Client: The target is the transcription regulator PadR N-terminal domain-containing protein from Ignavibacteria: MKFLSRKEELILLTIWKLKNNAYGVTIREQIADSTGKYWSIGAVYDVLDRLVSKGYLYAESSQPTAERGGKSKRFYFLTKKGHNLLLEIKSLEESMWADLPSPLLKKS

The starting antibody Fv, numbered sequentially along its heavy (H:) and light (L:) chains, is: VH: EVQLVESGGGLVQPGGSLRLSCAASGYTFSKYDIHWVRQAPGKGLEWIGGIDIIEDFTIFSPKFKGRFTISADTSKNTAYLQMNSLRAEDTAVYYCARLDYGSYFDYWGQGTLVTVSS VL: DIQMTQSPSSLSASVGDRVTITCRASSSNIFADYHWYQQKPGKAPKLLIYSASTLQSGVPSRFSGSRSGTDFTLTISSLQPEDFATYYCQQDGRRLTFGQGTKVEIK

In silico complex, binder last:
């Protein structure tokens, strides 16, 4: 099983939540709402590029039109590989949280 | 070498408008957010807002939303701060700064002074 | 909005003193962090420490940063003449806001 960074996992979940409307602006807005943190352009796009390279996402561009000012948008989608990896990580975490004993805590 | 150079400051009457420029060099302009921060005389730093140059998307401190706009021209590697309906309390040195991937400001311009006075 | 309280607002110290400046957030956010800047009169701010404890390149090792819960601390272990300046913290939560500043003056 491959491990994801926290940032990678959060971005995959964000794209899943956005369905067919995941692009730079919507991803940055959703992740900021979910985490309470402003994510820089580099932090988001670097992770997106890495997830595409690993095969967990794929990207498609919309066609530019005069009505949209000639701008295209790069949309991101989960692959089956990315979706399955998220489910495997969730299952592992549920197993590790299961049956935890009372903690032996020291004064902090 | 990364450089940011502000220009366009000066004296303006209350109610007036002014556009500041932030010329960037030494890096790929579209790879980093540009933000504006101001400092009134003898006061602390105040974050105004910033721009995602790729998406042409801005965020603002609620205090400035509606009066100020931020834009960029990638052909000139320049970000702009358009300030409207200026008031005496807008008198400050205005800095532009580059936001690093970790959400901190790694490079700053020298600042440009805006004075709003009758 | 998360309120940030930087303390003290000013302090007087001598060369060689240990100086501690604290920035406190009104609530916790495990994804957000704090960054520290130094500003000398008439100059732009300069990044000292990012991500609470990582020194920016070229910053002397007498500067250090730490985090305990919602408290973020900048420490200068042995104050030097060039360290007399105003120091700001900056949060990277939903809004990129600064603390009000701490002026470090010669005693």
């Amino acid at each position: 099983m491959k491990f994801l960074s926290r940032k990678e996992e959060l971005i995959l979940l964000t794209i899943w939540k956005l369905k067919n409307n995941a692009y730079g602006v919507t991803i940055r807005e959703q992740i900021a709402d979910s985490t309470g943190k402003y994510w820089s352009i580099g932090a988001v796009y670097d992770v997106l590029d890495r997830l595409v390279s690993k095969g967990y996402l794929y990207a498609e561009s919309s066609q530019p039109t005069a009505e949209r000012g000639g701008k295209s948008k790069r949309f991101y989608f989960l692959t089956k590989k990315g979706h399955n990896l998220l489910l495997e990580i969730k299952s592992l975490e549920e197993s590790m949280w299961a049956d935890l004993p009372s903690p032996l805590l020291k004064k902090s | 070498e990364v450089q940011l150079v502000e220009s366009g400051g000066g004296l303006v009457q209350p109610g007036g408008s002014l556009r500041l420029s932030c010329a960037a060099s030494g890096y790929t302009f579209s790879k980093y957010d540009i933000h504006w921060v101001r400092q009134a005389p003898g006061k602390g730093l105040e974050w105004i807002g910033g721009i995602d140059i790729i998406e042409d998307f801005t965020i603002f401190s609620p205090k400035f939303k509606g009066r100020f706009t931020i834009s960029a021209d990638t052909s000139k590697n320049t970000a702009y701060l358009q300030m409207n309906s200026l008031r005496a309390e807008d008198t400050a040195v205005y800095y532009c700064a580059r936001l690093d991937y970790g959400s901190y400001f790694d490079y700053w311009g020298q600042g440009t002074l805006v004075t709003v006075s009758s | 909005d998360i309120q940030m309280t930087q303390s003290p607002s000013s302090l007087s110290a001598s060369v060689g003193d240990r100086v501690t400046i604290t920035c406190r957030a009104s609530s916790s956010n495990i994804f957000a962090d704090y960054h520290w800047y130094q500003q000398k009169p008439g100059k732009a701010p300069k990044l000292l420490i990012y991500s609470a404890s990582t020194l920016q390149s070229g910053v002397p090792s007498r500067f250090s940063g730490s985090r305990s819960g919602t408290d973020f601390t900048l420490t200068i272990s042995s104050l030097q003449p060039e360290d007399f300046a105003t120091y700001y913290c900056q949060q990277d939560g939903r809004r990129l806001t600064f603390g009000q500043g701490t002026k470090v003056e010669i005693k």

Consultant: All structures here, and all verdicts on whether an edit strengthens, weakens or preserves binding, are computed rather than measured.

Client: What does H:D33W do?

Consultant: It brings a large predicted loss. H:Asp33, in CDR-H1, forms a salt bridge with target Arg28, hydrogen-bonds to target Tyr38 and the Ile41 backbone, and rests against Ile41. With tryptophan, no reliable complex emerges. The bulky ring removes the charge and probably crowds this polar site.

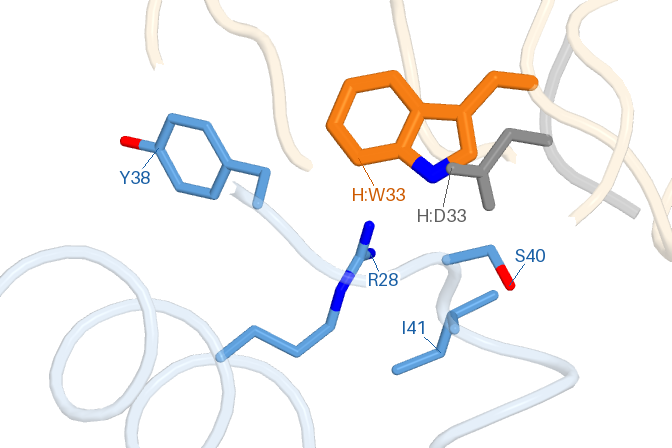
H:D33W beside target Arg28, Tyr38, Ser40 and Ile41, with the old side chain gray, the new one orange and target residues blue. Only one of the repeated predictions is pictured each time, with dashes for its possible hydrogen bonds; the text goes by what most predictions agree on, which may be fewer bonds.

Client: How does H:T58S fare?

Consultant: Predicted binding is stronger, making this the current lead. Neither threonine nor serine at this CDR-H2 position steadily touches the target. The hydrogen bond to target Tyr45 passes from H:Glu55 to H:Asp52, so losing the methyl group may let the loop settle differently.

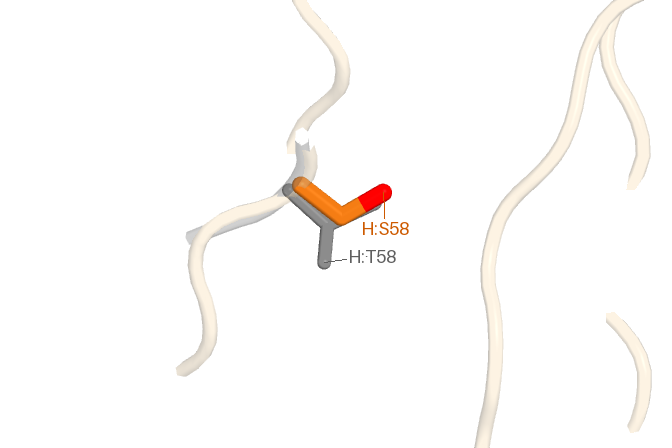
H:T58S, with no target residue near enough to draw.

Client: What about H:I54F/L:F31Q?

Consultant: The pair is predicted to be harmful. H:Phe54 lies against target Tyr45, as isoleucine does. In CDR-L1, however, L:Phe31 covers target Leu10, Thr35 and Lys37, whereas glutamine only grazes the last two. Hydrogen bonds from H:Tyr101 to target Asp46 and from L:Asn29 to the target Thr35 backbone also disappear. Lost hydrophobic contact is a plausible cause, though either edit could contribute.

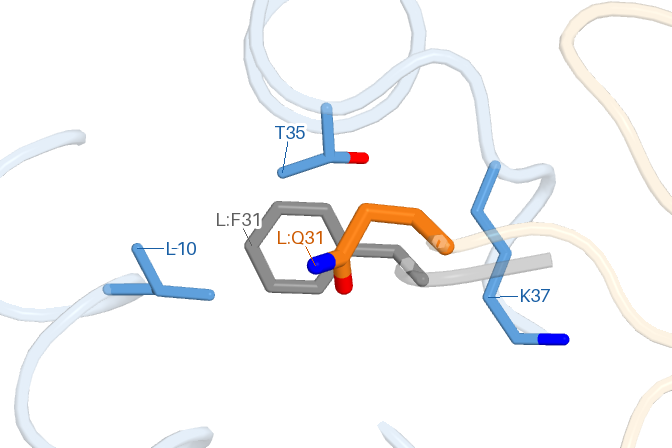
L:F31Q with target Leu10, Thr35 and Lys37.

Client: And H:L99H?

Consultant: Predicted binding is far weaker. H:Leu99, in CDR-H3, nestles against target Tyr38 and Ser40, and the histidine variant has no dependable bound structure. A rigid, polar ring probably fits poorly where leucine supplies a nonpolar surface.

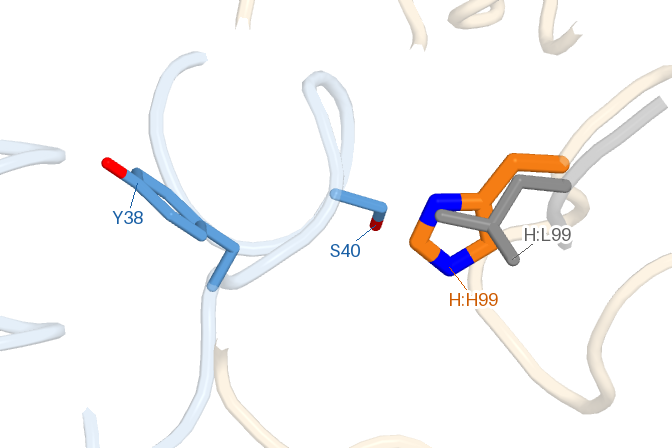
H:L99H with target Tyr38 and Ser40.

Client: What comes of H:F57L/H:S103T?

Consultant: A predicted loss. In CDR-H2, H:Phe57 touches target Val25 and Glu29, but leucine reaches only Val25. In CDR-H3, H:Ser103 hydrogen-bonds to the target Tyr38 backbone, while threonine merely leans on that residue. New hydrogen bonds, from H:His35 to target Tyr38 and H:Glu55 to target Tyr45, apparently fail to compensate.

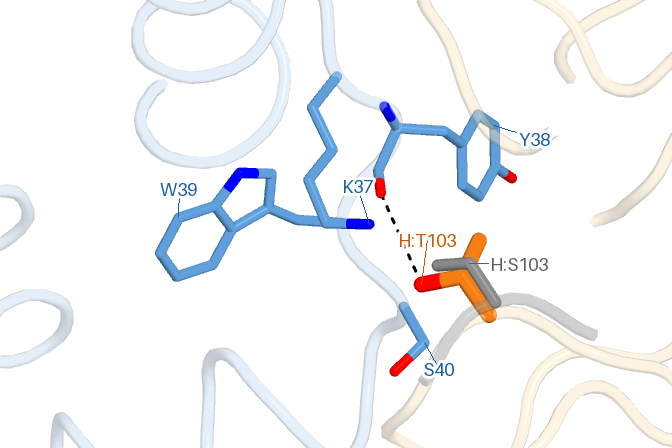
H:S103T with target Lys37, Tyr38, Trp39 and Ser40.

Client: How does H:S30A/L:R94W compare with the current lead?

Consultant: Its predicted binding is weaker. Heavy-chain position 30 only skims target Ile41 either way. In CDR-L3, tryptophan keeps L:Arg94's backbone hydrogen bond with target Gly36 and its contact with target Ala32, but gives up the salt bridge to target Asp33. That missing charge pair is the likelier cause, although the edits are not separated.

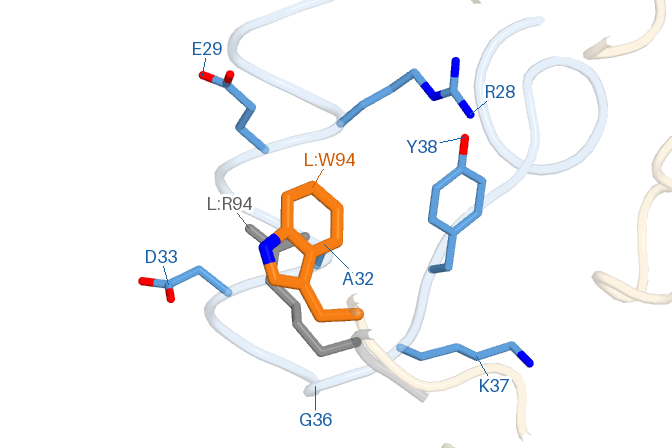
L:R94W near target Ala32, Asp33, Gly36 and their neighbors.

Client: What happens with H:D100V/L:D92S?

Consultant: It is predicted to be very harmful, and no credible pose remains. H:Asp100, in CDR-H3, only brushes target Ser40. L:Asp92, in CDR-L3, has a salt bridge with target Lys37 and a backbone hydrogen bond with target Tyr38. Serine cannot supply that charge, and branched valine might strain the heavy-chain loop, so either could be responsible.

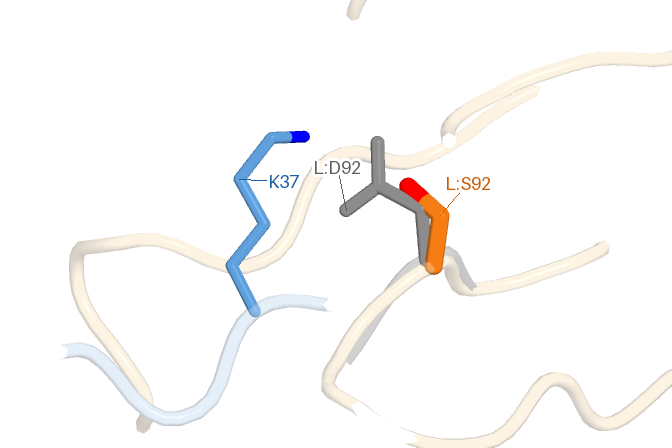
L:D92S beside target Lys37, with the variant overlaid on the earlier design's pose.

Client: And H:F57L alone?

Consultant: This round gives a predicted loss. Leucine again keeps target Val25 and loses Glu29, while H:His35 gains a hydrogen bond to target Tyr38. The leucine is thus unfavorable by itself, leaving the effect of the earlier H:S103T unresolved.

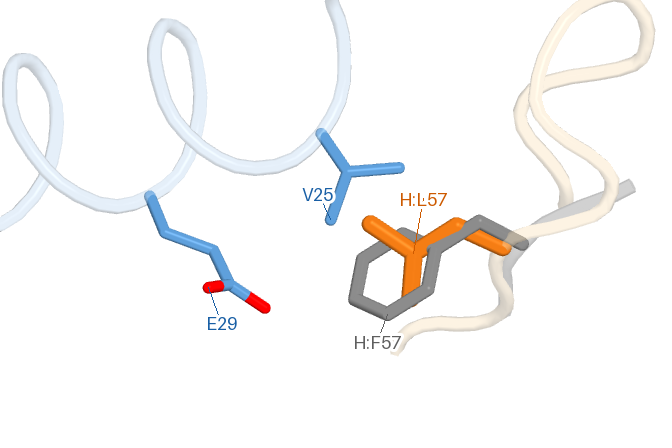
H:F57L with target Val25 and Glu29.

Client: What about H:D33A/H:D100E?

Consultant: Predicted binding is much weaker, with no trustworthy complex. Alanine can neither pair with target Arg28 nor hydrogen-bond to the target Ile41 backbone as H:Asp33 does. Glutamate keeps the charge of H:Asp100, which scarcely meets target Ser40. I suspect the alanine, but the pairing prevents a firm assignment.

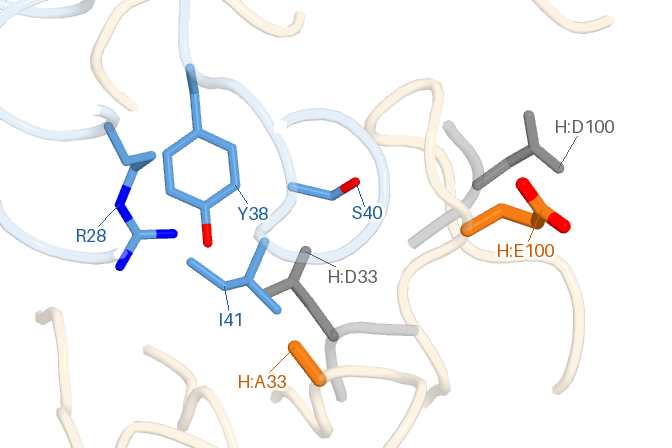
H:D33A/H:D100E with target Arg28, Tyr38, Ser40 and Ile41.

Client: How does H:F57G/L:A32V turn out?

Consultant: It is predicted to be helpful and becomes the current lead. Glycine gives up H:Phe57's contact with target Glu29 and hardly touches Val25. In CDR-L1, L:Val32 reaches target Lys37, which alanine does not steadily contact, while L:Asn29 loses its hydrogen bond to the target Gly36 backbone. Valine may cushion the lysine's hydrocarbon stem, and glycine may allow a loop shape that leucine cannot. Neither edit can be credited alone.

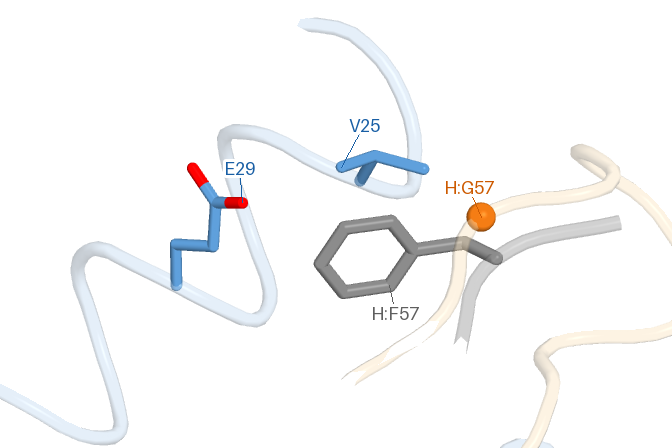
H:F57G with target Val25 and Glu29.

Client: What does H:D33F do?

Consultant: The predicted loss is large, and the model finds no convincing bound arrangement. Phenylalanine offers nothing to replace aspartate's salt bridge with target Arg28 or its hydrogen bond to the target Ile41 backbone.

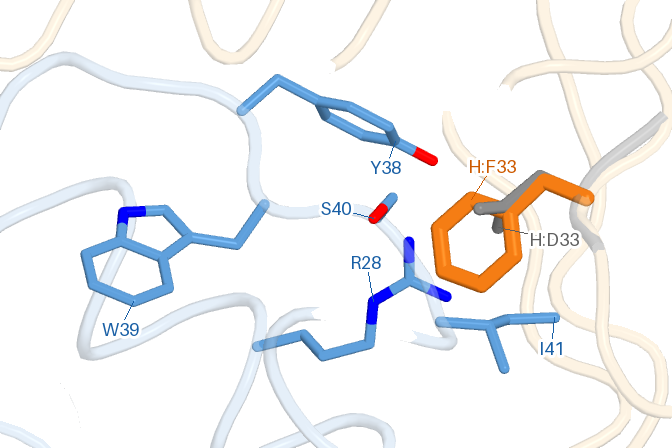
H:D33F near target Arg28, Tyr38 and Ile41, with the variant overlaid on the earlier design's pose.

Client: And H:S103G/L:R94L?

Consultant: These edits are predicted to be harmful together. Glycine drops H:Ser103's hydrogen bond to the target Tyr38 backbone. L:Leu94 keeps target Ala32 and Gly36 but, like tryptophan, forfeits the salt bridge to target Asp33. L:Val32's contact with target Lys37 and L:Asp92's backbone bond with target Tyr38 also go, suggesting a wider loosening along this target loop.

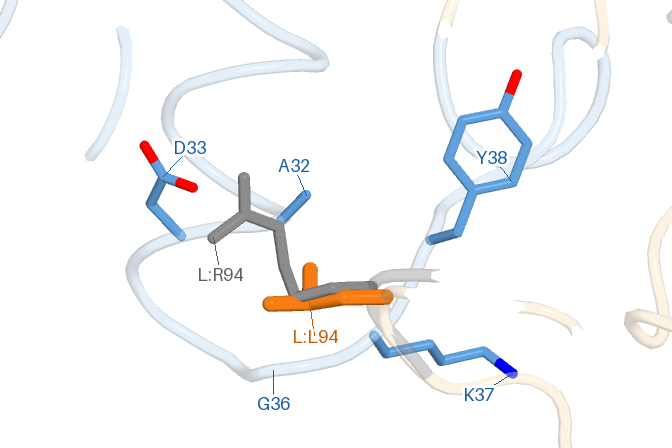
L:R94L with target Ala32, Asp33, Gly36, Lys37 and Tyr38.

Client: What is the verdict on H:E55Y/H:D100G?

Consultant: A predicted gain, and both edits enter the current lead. In CDR-H2, H:Glu55 touches target Gly24, Val25 and Tyr45, and has a salt bridge and hydrogen bond with target Lys73. Tyrosine trades those bonds for broader coverage, adding target Tyr23, lying along Lys73 and hydrogen-bonding to the target Arg74 backbone. H:Gly100 remains at the fringe of target Ser40, and H:Asp52 sits less snugly against target Arg28. The ring's extra surface may help, but so may glycine's flexibility or the removal of negative charge.

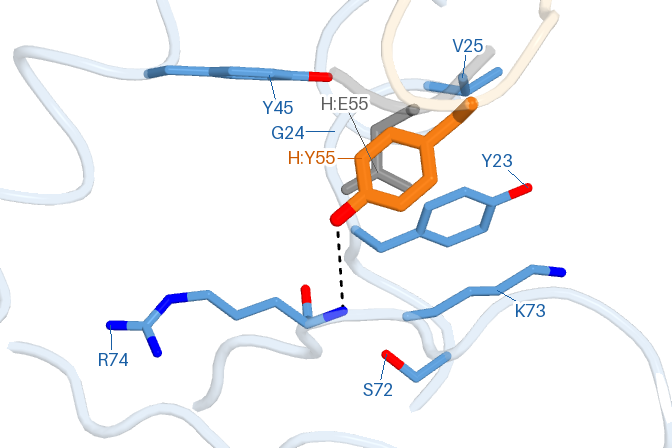
H:E55Y with target Tyr23, Gly24, Val25, Tyr45, Ser72, Lys73 and Arg74.

Client: What about L:D33N?

Consultant: It is predicted to be harmless, with no clear gain, so the current lead stays. Both side chains at this CDR-L1 position only graze target Lys37, which suggests the charge matters little here.

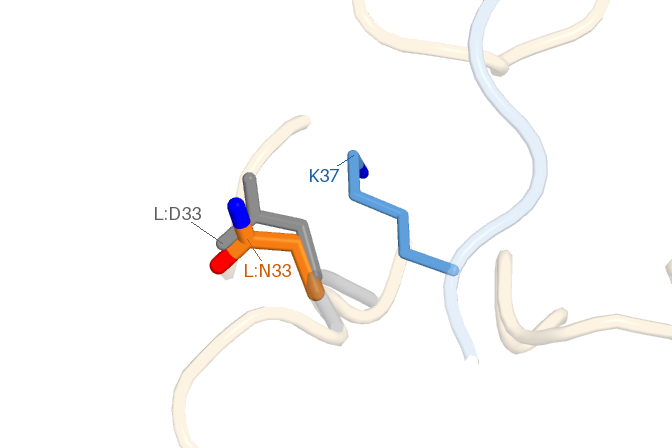
L:D33N beside target Lys37.

Client: And H:Y55E/L:R95P?

Consultant: Predicted binding is about the same, and neither edit is kept. H:Glu55 recovers the salt bridge with target Lys73 but loses target Tyr23 and Arg74. Light-chain position 95, in CDR-L3, makes no steady contact either way. Elsewhere, H:Ile54 gains contact with target Ile41 and L:Phe31 a backbone bond to target Lys37, while H:His35 and H:Leu99 lose target Tyr38 and L:Val32 loses Lys37. Unless proline masks a loss, glutamate serves about as well as tyrosine, so H:D100G may matter to the earlier gain.

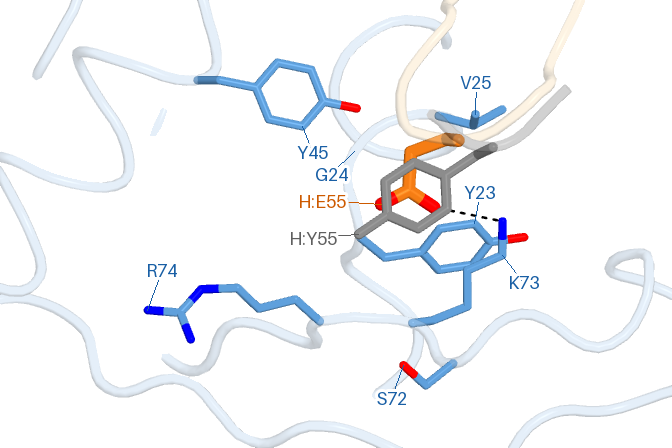
H:Y55E near target Tyr23, Tyr45, Lys73, Arg74 and their neighbors.

Client: How does H:D33L fare?

Consultant: Predicted binding is far weaker, without a reliable pose. Leucine resembles aspartate in shape but cannot make its bonds to target Arg28 and the Ile41 backbone. This points to missing polar chemistry, beyond any crowding by the aromatic replacements.

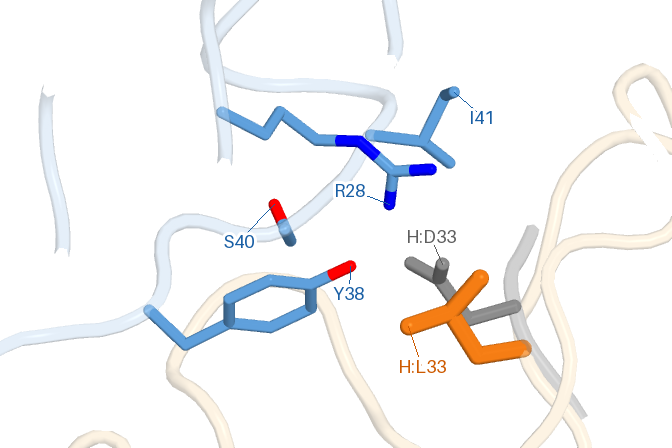
H:D33L with target Arg28, Tyr38, Ser40 and Ile41.

Client: What comes of H:I54L/H:Y101F?

Consultant: A predicted loss. H:Leu54 still meets target Tyr45 but lacks isoleucine's backbone hydrogen bond to target Lys71. In CDR-H3, H:Phe101 preserves tyrosine's backbone bond to target Ser40 and its contact with Gly42. H:Tyr55 loses target Val25, while H:Asp56 moves against target Lys71. CDR-H2 may have shifted unfavorably, though a cost from the missing hydroxyl cannot be excluded.

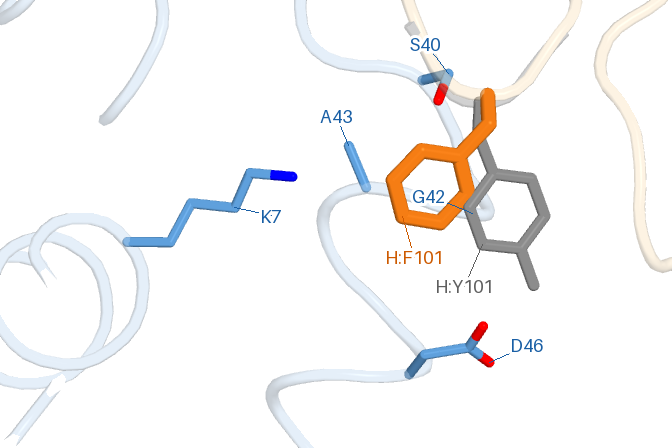
H:Y101F with target Lys7, Ser40, Gly42, Ala43 and Asp46.

Client: Which design is best overall?

Consultant: The one carrying H:E55Y/H:F57G/H:T58S/H:D100G/L:A32V. Its predicted binding is far stronger than the starting design's, and its interface is modelled with confidence.

Its sequence is: VH: EVQLVESGGGLVQPGGSLRLSCAASGYTFSKYDIHWVRQAPGKGLEWIGGIDIIYDGSIFSPKFKGRFTISADTSKNTAYLQMNSLRAEDTAVYYCARLGYGSYFDYWGQGTLVTVSS VL: DIQMTQSPSSLSASVGDRVTITCRASSSNIFVDYHWYQQKPGKAPKLLIYSASTLQSGVPSRFSGSRSGTDFTLTISSLQPEDFATYYCQQDGRRLTFGQGTKVEIK

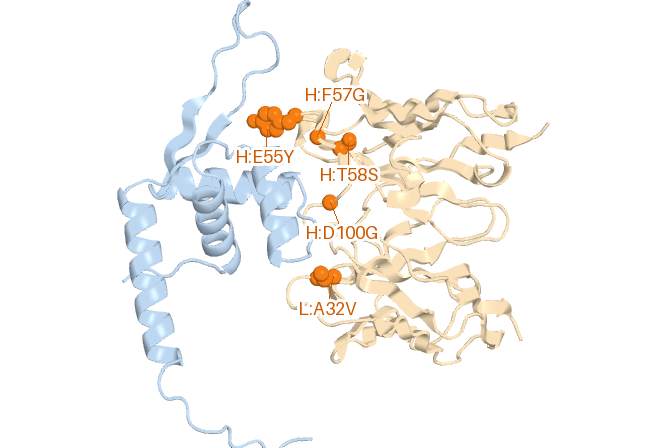
The final complex, with the target pale blue, the binder pale orange and side chains that differ from the start as orange spheres.

Client: What does this target want from a binder?

Consultant: The predictions favor charged anchors around a well-covered target Tyr38. The clearest is aspartate at H:33, facing target Arg28 and the Ile41 backbone. H:Asp52 also pairs with Arg28, and H:Asp56 with target Lys71. Paired edits support keeping L:Asp92 for target Lys37 and L:Arg94 for target Asp33.

Around target Tyr38, they favor nonpolar H:Leu99 and the small hydroxyl side chain of H:Ser103. Hydrophobic L:Phe31 and L:Val32 appear to suit target Lys37, with the phenylalanine also reaching Leu10. Near target Tyr45, H:Ile54 is worth retaining, and H:55 seems to accept tyrosine or glutamate. Serine is preferred to threonine at H:58, and glycines at H:57 and H:100 each accompany a predicted gain, though only in pairs.

The predictions argue against hydrophobic replacements at H:33, histidine at H:99, leucine at H:57, and trading away the light chain's salt bridges.